The target is the beta subunit of translation initiation factor 2 from an unclassified member of the Candidatus Bathyarchaeota, possibly one domain of it. In archaea, this factor helps deliver the initiator tRNA to the ribosome.

Target sequence: MEDKYLKSLDRALEKIPKKSISAERFEEPKPEIMVFGRSKTMVANFADIAKRLNRDPQHILKFLSKELATKCNFDGQRVFFQGKFQEEPITRLLHIYITNYVVCPICHRPDTKVEKSGRYLSLVCEACGAKSPARPL

The binder is a minibinder of 80 residues that folds into three helices.

Starting binder sequence: NLKEKRMILNAMISGSESIFKNEEYDEEEKLELRISYMEDAIDEFEDDDDLDDEMKEKIKKMKKYLKKFKKALKKLKKLQ

Predicted starting complex, target first:
Amino acid sequence: MEDKYLKSLDRALEKIPKKSISAERFEEPKPEIMVFGRSKTMVANFADIAKRLNRDPQHILKFLSKELATKCNFDGQRVFFQGKFQEEPITRLLHIYITNYVVCPICHRPDTKVEKSGRYLSLVCEACGAKSPARPL
Amino acid sequence: NLKEKRMILNAMISGSESIFKNEEYDEEEKLELRISYMEDAIDEFEDDDDLDDEMKEKIKKMKKYLKKFKKALKKLKKLQ
């Protein structure tokens, strides 16, 4: 009797549209890195990363430039950093950015945007509707 | 791998051109950075026999602009 009840619950969960649970399978965008010349590092797909995160590219770049202790230049698709940086440090920093600035602190989904609210910025989750203070850089 | 070489050269050109619009750099920094991009691209590709004619022409133009930018940098440093 109890076993049949649990199987019924499992079947009900299987009927939940995958669209409603697809965000649990969020794959963080992978930066396409190239070190070239004597002193430059490029992220070739940076615009696509910003689009996937639904974030202003400049907000991401301010974080990365601060953490890498260097200046950057964005050409609309690619970003160029002064200095030689390996893929692993940049991938790690992007993960930290996503965790701290993109993931909703309430529901933990990445479906968020930043809105200006008076003098400060708010993180608005489009999955759960929560509004929370945006973390400062 | 001509496709990859073309992508790299075009990216370096785009990176160099985008520096001009970056308001965080002063004019001397802009010139120095653009010169650095052009020198790196020329060093990477000028002796590469596998380049197609379009890429060779881009390198030739880049050498011409490099001369102009170096002259502009010298003039700017005199005004310091």

The site on the target is mostly strand and loop, and it has two characters. One is greasy and aromatic: M34, F36, M42, F74 and F80. The other is polar and largely basic: R38, K40, K71 and R78, with N73 and the single acid D75 among them. The binder faces it with helix 1, helix 2 and the loop between them. At the start, I8 and M12 on helix 1 covered M34 and F36, while S14 and S18 hydrogen-bonded around N73, D75 and R78. In the loop, N22 and Y25 sat by C72, N73 and K71. On helix 2, E29 paired with K71, D40 paired with K40, and Y37 lay against K40 and F80.

All of this is computed: the structures are models, and each outcome is a predicted change in binding that nobody has measured. Each variant below is compared with the template, meaning the best design up to that point.

### Trial 1: G15Q + Y37K

This variant paired G15Q on helix 1 with Y37K on helix 2, and it was predicted to weaken binding. In the template, the binder's G15 only grazed N73, D75 and F80, whereas Y37 rested on K40 and F80. The variant's pose was too uncertain to read new contacts from. One likely factor is charge, since K37 would put a second positive group near the target's K40. The pair cannot be separated here, and the template stayed as it was.

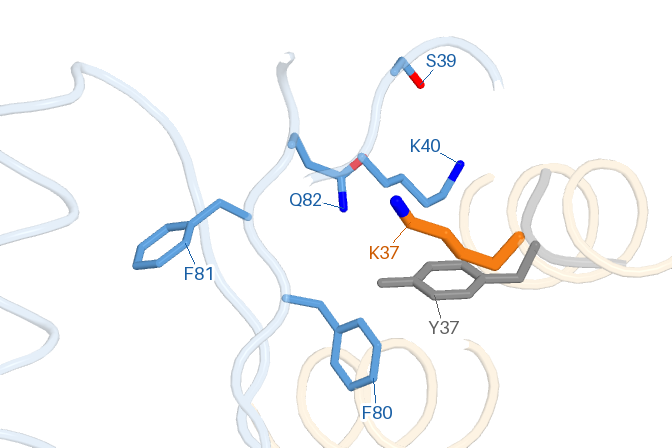
Close-up of Y37K near the target's K40 and F80, with the old side chain gray, the new one orange, the target's residues blue, and the variant laid onto the earlier design's pose. Here and below, any dashes link polar atoms that lie close in one sampled model; the text counts only contacts that most of the models share.

### Trial 2: M7S + I19F

Both edits, M7S and I19F, fell on helix 1, and predicted binding was essentially unchanged. M7 had made no steady contact; S7 hydrogen-bonded to R78, through its backbone as well. I19 had only brushed N73, while F19 lay against C72. The whole pose shifted, however: I8 moved from M34 to F36, A11 from R78 to D75, and S14 lost its hydrogen bond to D75. The gains and losses probably offset each other. The template was kept.

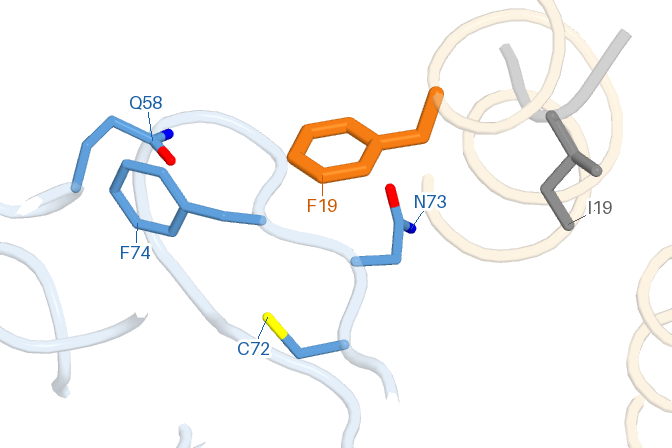
Close-up of I19F near the target's C72 and N73, with the old binder laid onto the new pose.

### Trial 3: M12L + D43Y

With M12L on helix 1 and D43Y on helix 2, the variant scored level with the template. L12 covered F36 just as M12 had, which is unsurprising when one greasy side chain replaces another. Y43 settled against R38, which D43 had hardly reached, and A11 picked up F80. These extra contacts brought no predicted gain, and the contacts don't say why. Neither edit was carried forward.

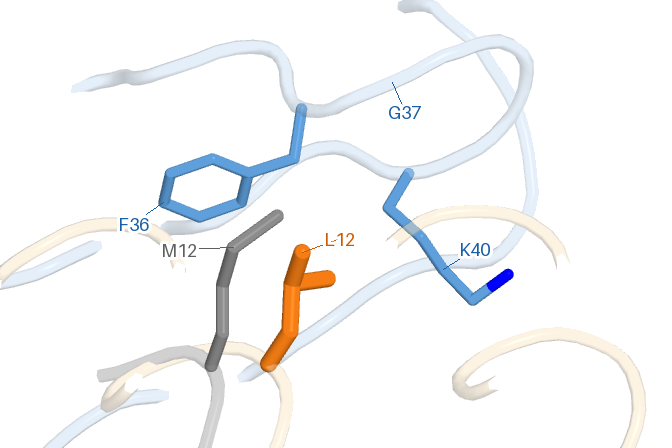
Close-up of M12L near the target's F36, G37 and K40.

### Trial 4: I19Q + E29S

The edits I19Q, on helix 1, and E29S, at helix 2, made no real difference to predicted binding. E29 had formed a salt bridge with K71; S29 kept only a hydrogen bond to it. Q19, meanwhile, packed against N73 more firmly than I19 had. Elsewhere M7 reached M34 and D40 gained contacts with R38, while A11 let go of R78. Those gains may have made up for the lost charge pair. The template did not change.

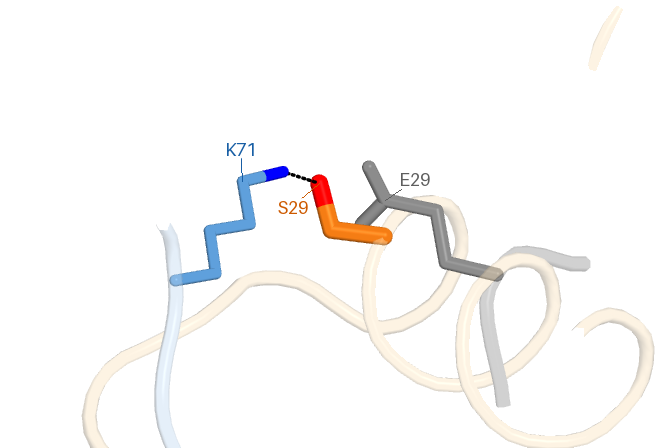
Close-up of E29S beside the target's K71.

### Trial 5: E4K + I19S

E4K and I19S, both on helix 1, left predicted binding about where it was. Position 4 had no steady contact with the target before or after, despite the reversed charge. S19 grazed N73 as lightly as I19 had. The one recorded loss was the hydrogen bond from N22 to N73. With so little changed at the interface, a flat result is what one would expect. The template stood.

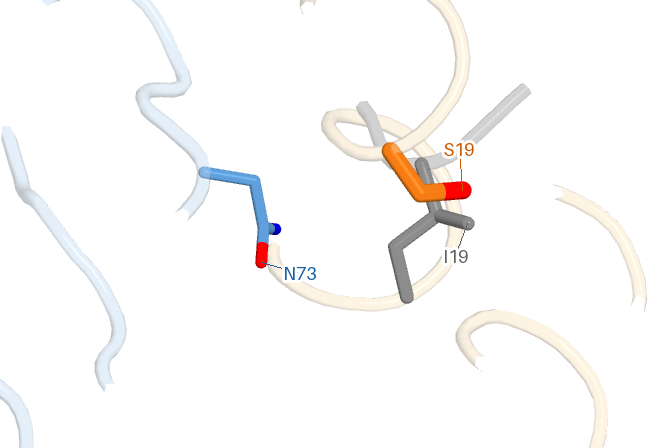
Close-up of I19S beside the target's N73.

### Trial 6: I8Y + Y37Q

This variant joined I8Y on helix 1 to Y37Q on helix 2, and it was inferior to the template by the score. I8 had packed on M34, and Y37 on K40 and F80. No trustworthy pose emerged for the variant, so the fate of those contacts is unknown. Glutamine lacks the aromatic ring that Y37 laid on F80, which may be part of the reason, but I8Y changed at the same time. The template was retained.

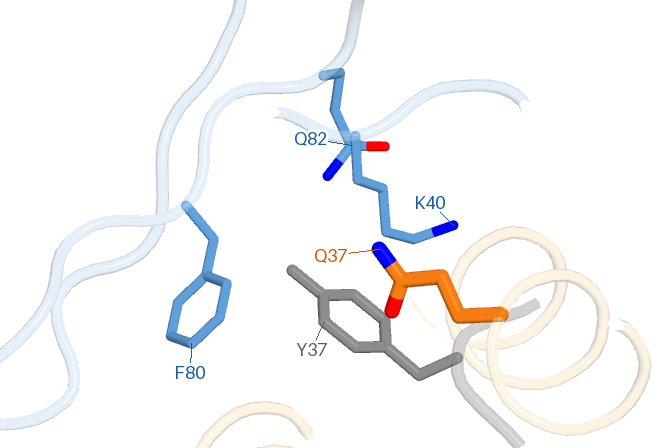
Close-up of Y37Q near the target's K40, F80 and Q82, with the variant laid onto the earlier design's pose.

### Trial 7: S18A + S36D

S18A on helix 1 and S36D on helix 2 together were predicted to improve binding, and both were carried into a new template. A18 gave up the hydrogen bond to N73 but still packed on D75. At position 36, a hydrogen bond to K40 became salt bridges with both R38 and K40, and nearby D40 also paired with R38. An acid facing two basic residues is a plausible source of the gain, though the trial does not separate the two edits.

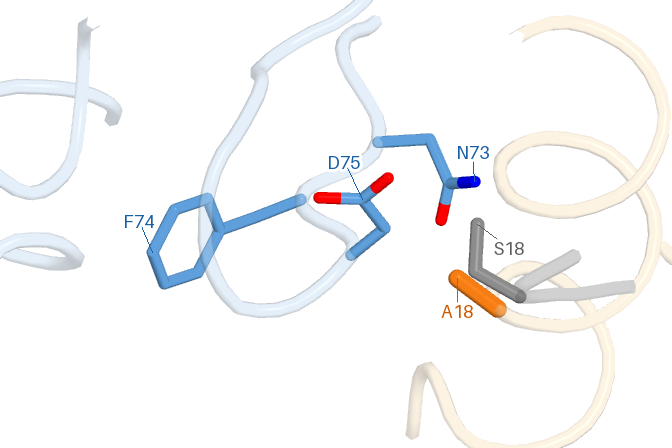
Close-up of S18A near the target's N73, F74 and D75.

### Trial 8: I19P + D36T

Here I19P on helix 1 came with D36T on helix 2, and the result was a large predicted loss. I19 now packed on N73 in the template, and D36 held R38 and K40. The variant gave no reliable pose, so its contacts cannot be listed. Proline tends to disrupt a helix, which may well have contributed, alongside the loss of the acid at 36. Both edits were dropped.

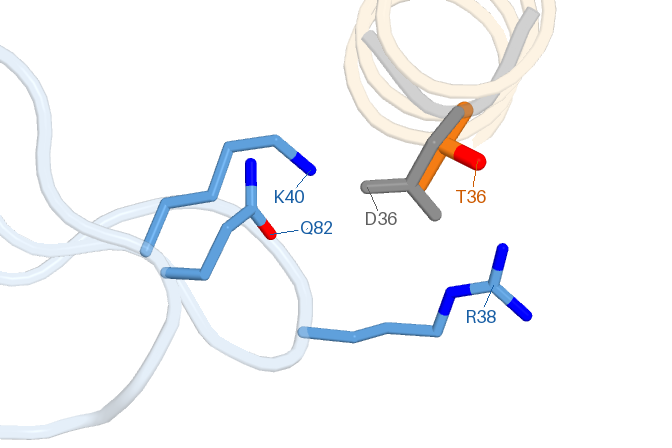
Close-up of D36T near the target's R38, K40 and Q82, with the variant laid onto the earlier design's pose.

### Trial 9: E24N + D36T

This time D36T was joined by E24N in the loop, and the variant was predicted to impair binding. E24 had merely grazed Q58, and N24 touched nothing steadily. T36 kept a hydrogen bond to K40 but lost both salt bridges, and D40 lost its own with R38. New hydrogen bonds, Y37 to N73 and D40 to S39, did not make up the difference. Losing negative charge opposite R38 and K40 is the likeliest reason. The template held.

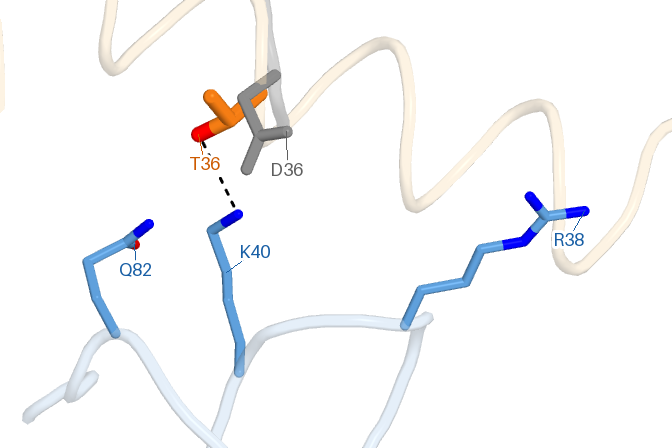
Close-up of D36T near the target's R38, K40 and Q82.

### Trial 10: Y25M + D40S

Y25M in the loop and D40S on helix 2 were together predicted to diminish binding. Y25 had packed on K71 and hydrogen-bonded to the backbone of C72; M25 only skimmed K71 and N73. D40 had bridged R38 and K40, and S40 was left lightly touching G37 and K40. Serine carries no charge to answer those basic residues, which probably hurt, but the loss at 25 is tangled up with it. Neither edit was kept.

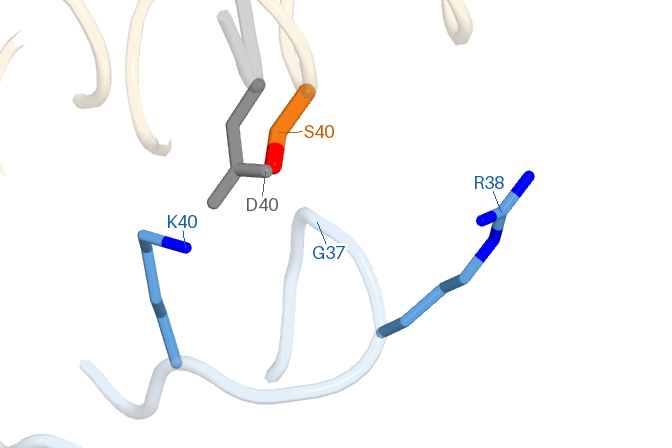
Close-up of D40S near the target's G37, R38 and K40.

### Trial 11: I19A + L33M

I19A on helix 1 and L33M on helix 2 brought a large predicted gain, and both entered the template. A19 touched N73 less than I19 had, while neighbouring A18 now packed on that residue. L33 had rested on Q82; M33 packed on K71 instead. The smaller side chain at 19 may have let helix 1 sit better, but the contacts alone don't account for so large a gain, nor do they divide it between the edits.

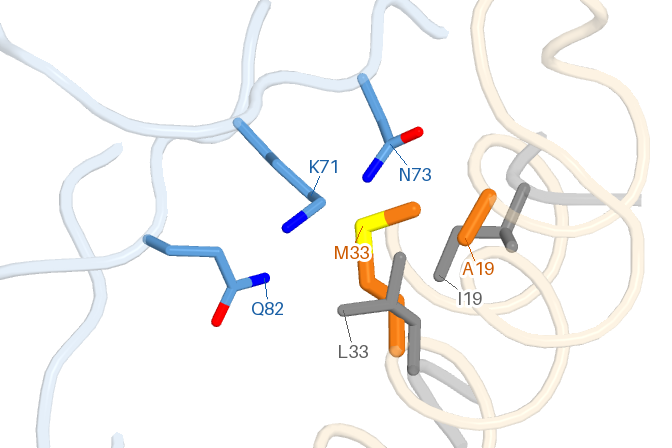
Close-up of L33M and I19A near the target's K71, N73 and Q82.

### Trial 12: E24A + D36L

E24A in the loop and D36L on helix 2 made a variant far inferior by the score. Position 24 had no steady contact either way, so attention falls on 36. There D36 had bridged R38 and K40, and L36 just brushed K40. E39 also lost its salt bridge with R38, Y37 swapped F36 for F80 and N73, and A18 left N73. A greasy side chain cannot replace an acid beside two basic residues, the probable cause here. The template was unchanged.

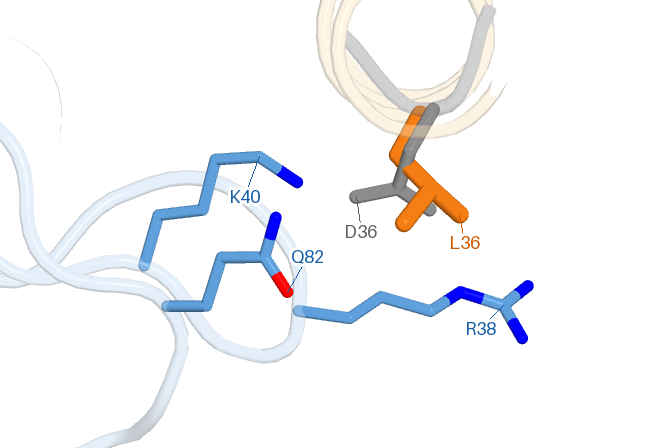
Close-up of D36L near the target's R38, K40 and Q82.

### Trial 13: S14R + Y37L

The edits S14R, on helix 1, and Y37L, on helix 2, were predicted to weaken binding greatly. S14 had hydrogen-bonded to D75 and R78 and packed on F80; Y37 had packed on F36 and K40. The variant's pose could not be trusted, so new contacts are unknown. R14 would bring positive charge towards R78, a possible reason, though Y37L removed an aromatic ring as well. The template remained.

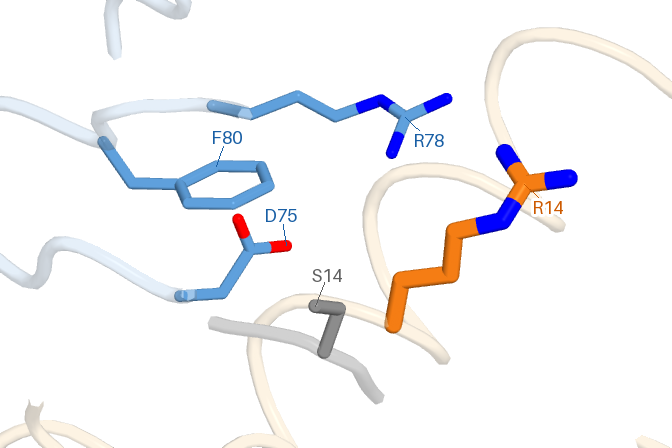
Close-up of S14R near the target's D75, R78 and F80.

### Trial 14: A11I + L79A

With A11I on helix 1 and L79A on helix 3, the variant was predicted to strengthen binding, and both edits joined the template. A11 had only grazed F36, M42, R78 and F80, whereas I11 packed firmly on M34, F36 and M42. Position 79 made no steady contact before or after, so the larger greasy side chain at 11 is the likelier source. The gain came despite M7 losing M34 and D43 losing its salt bridge with R38.

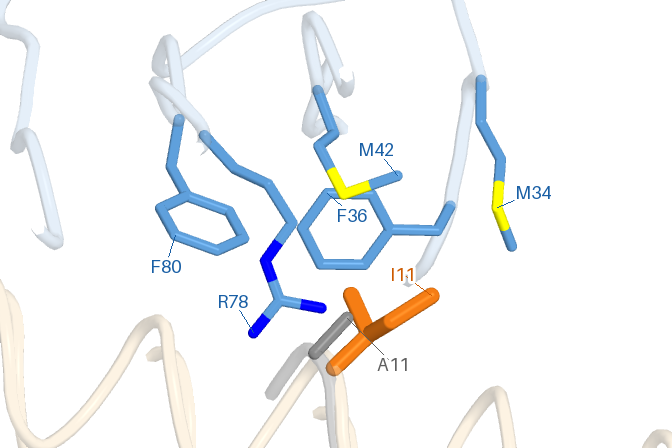
Close-up of A11I near the target's M34, F36, M42, R78 and F80.

### Trial 15: S14R + G15Q

S14R and G15Q, neighbours on helix 1, led to a large predicted loss. On paper the new contacts looked generous: R14 formed a salt bridge with D75, and Q15 hydrogen-bonded to N73, D75 and the backbone of R78. But I11 left M34, F36 and M42 for R78 and F80. Losing that greasy packing may have cost more than the polar contacts returned. The template stayed in place.

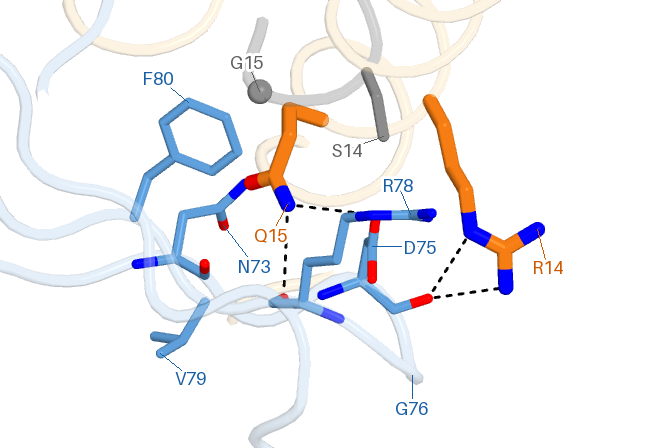
Close-up of G15Q and S14R near the target's N73, D75, R78 and F80.

### Trial 16: A18Q + Y25N

A18Q on helix 1 and Y25N in the loop were predicted to impair binding severely. Q18 still packed on D75 but no longer on N73. N25 lost the packing on K71 and the hydrogen bond to the backbone of C72, keeping only light touches on K71 and N73. E29 came off K71 too, while D43 gained a salt bridge with R38. The loss of the aromatic ring at 25 is a reasonable suspect, but A18Q may share the blame. Nothing was carried forward.

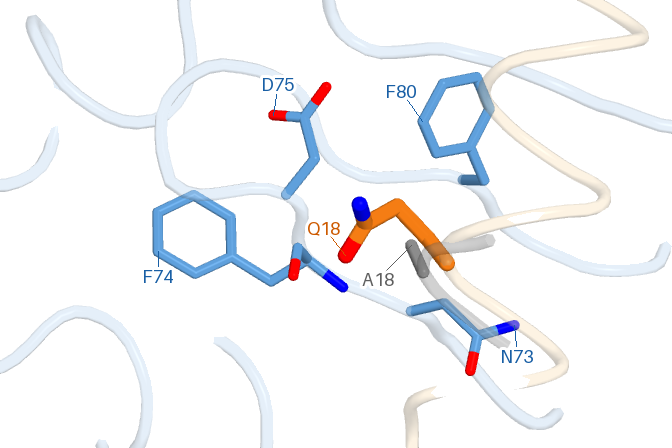
Close-up of A18Q near the target's N73, F74, D75 and F80.

### Trial 17: G15Q + K70R

G15Q returned, now with K70R on helix 3, and the variant was again far inferior by the score. Position 70 made no steady contact in either design and kept its positive charge, so G15Q is the likelier cause. Q15 made the same hydrogen bonds around N73, D75 and R78 as before, and I11 again left M34, F36 and M42. The shift therefore did not need S14R. A bulkier, polar side chain at 15 seems to have displaced the greasy contact. The template was kept.

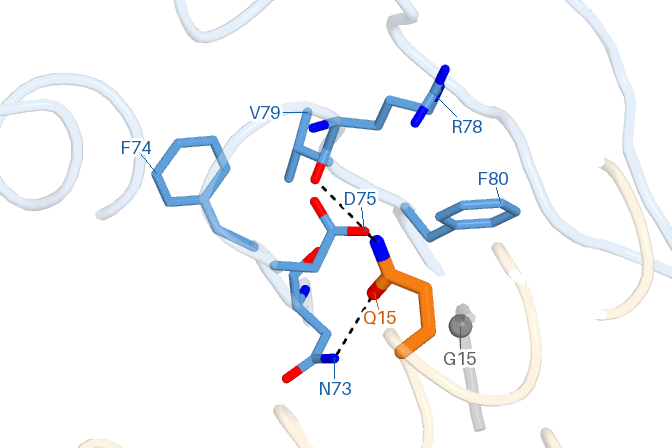
Close-up of G15Q near the target's N73, D75, R78 and F80.

### Trial 18: A19M + D40R

A19M on helix 1 and D40R on helix 2 together gave a large predicted loss. A19 had barely met N73, but D40 had paired with R38 and K40 and packed on G37. No dependable pose was found for the variant. Reversing the charge at 40 would set R40 against two basic residues, which probably explains much of the loss, though A19M was not tested apart from it. The template did not move.

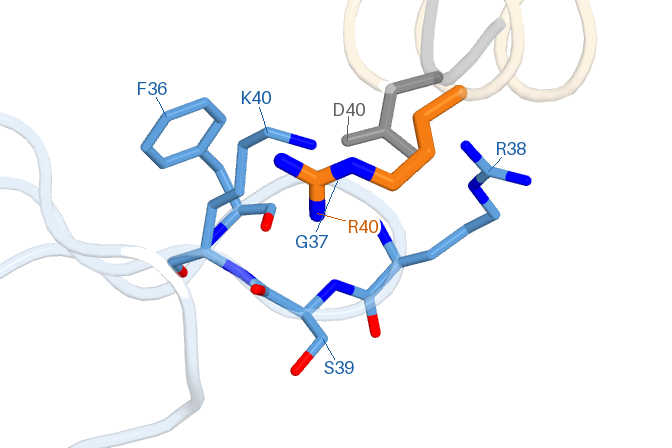
Close-up of D40R near the target's G37, R38 and K40, with the variant laid onto the earlier design's pose.

### Trial 19: S14R + A19L

Both edits, S14R and A19L, lay on helix 1, and the variant was predicted to weaken binding by a wide margin. S14 had hydrogen-bonded to R78; R14 packed on R78 and F80 with its like charge close to R78. L19 packed on N73, displacing the packing of A18 there, and N22 and E29 lost their contacts with C72 and K71. Repulsion between R14 and R78 is one plausible reason. The template survived intact.

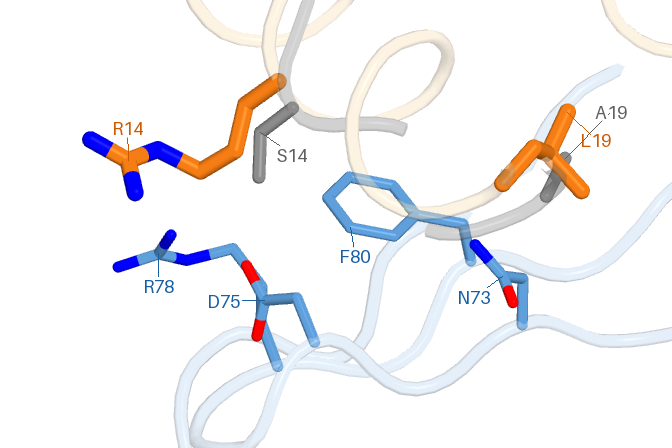
Close-up of S14R and A19L near the target's N73, D75, R78 and F80.

### The final design

The best design overall was the template set in trial 14. It carries A11I, S18A, I19A, L33M, S36D and L79A, and is predicted to bind far better than the start.

Final binder sequence: NLKEKRMILNIMISGSEAAFKNEEYDEEEKLEMRIDYMEDAIDEFEDDDDLDDEMKEKIKKMKKYLKKFKKALKKLKKAQ

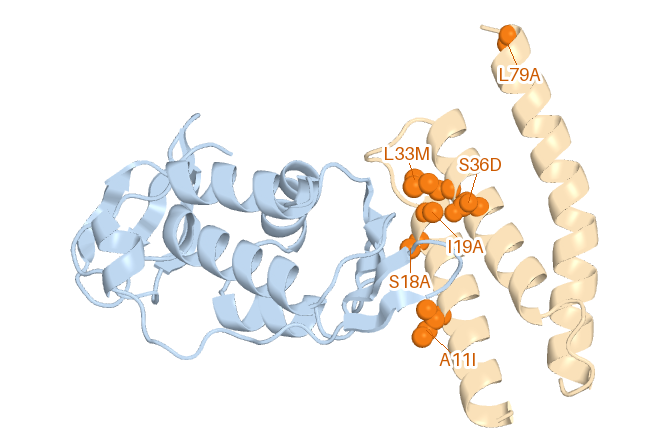
The whole final complex, with the target pale blue, the binder pale orange, and the side chains that differ from the start shown as orange spheres.

### What this target wants from a binder

The predictions favor acids on helix 2 opposite R38 and K40. D36 is the best supported: threonine and leucine there both came out worse, even when the partner edit sat at the nearly contact-free position 24. D40 appears to do similar work, since serine and arginine fared worse, though always alongside another edit. E39 adds a salt bridge with R38.

On helix 1, the patch of M34, F36 and M42 favors a greasy side chain, with I11 and M12 filling it; leucine served about as well at 12. Position 15 is best left as glycine, because glutamine gained hydrogen bonds yet pulled I11 away. Position 14 suits a small polar serine near R78. Arginine there accompanied a large loss every time, but never alone.

Small alanines at 18 and 19 are favored beside N73, with some doubt, as each arrived with another edit. Before L33M, several side chains at 19 made little difference. M33 covers K71 and N73.

Aromatic residues look valuable at 25, by K71 and C72, and at 37, by F36 and K40. Every replacement tried at either place did worse, always in a pair.

Above all, the predictions advise against positive charge near R38, K40 and R78, against proline within helix 1, and against counting new hydrogen bonds as a gain when they cost the greasy packing.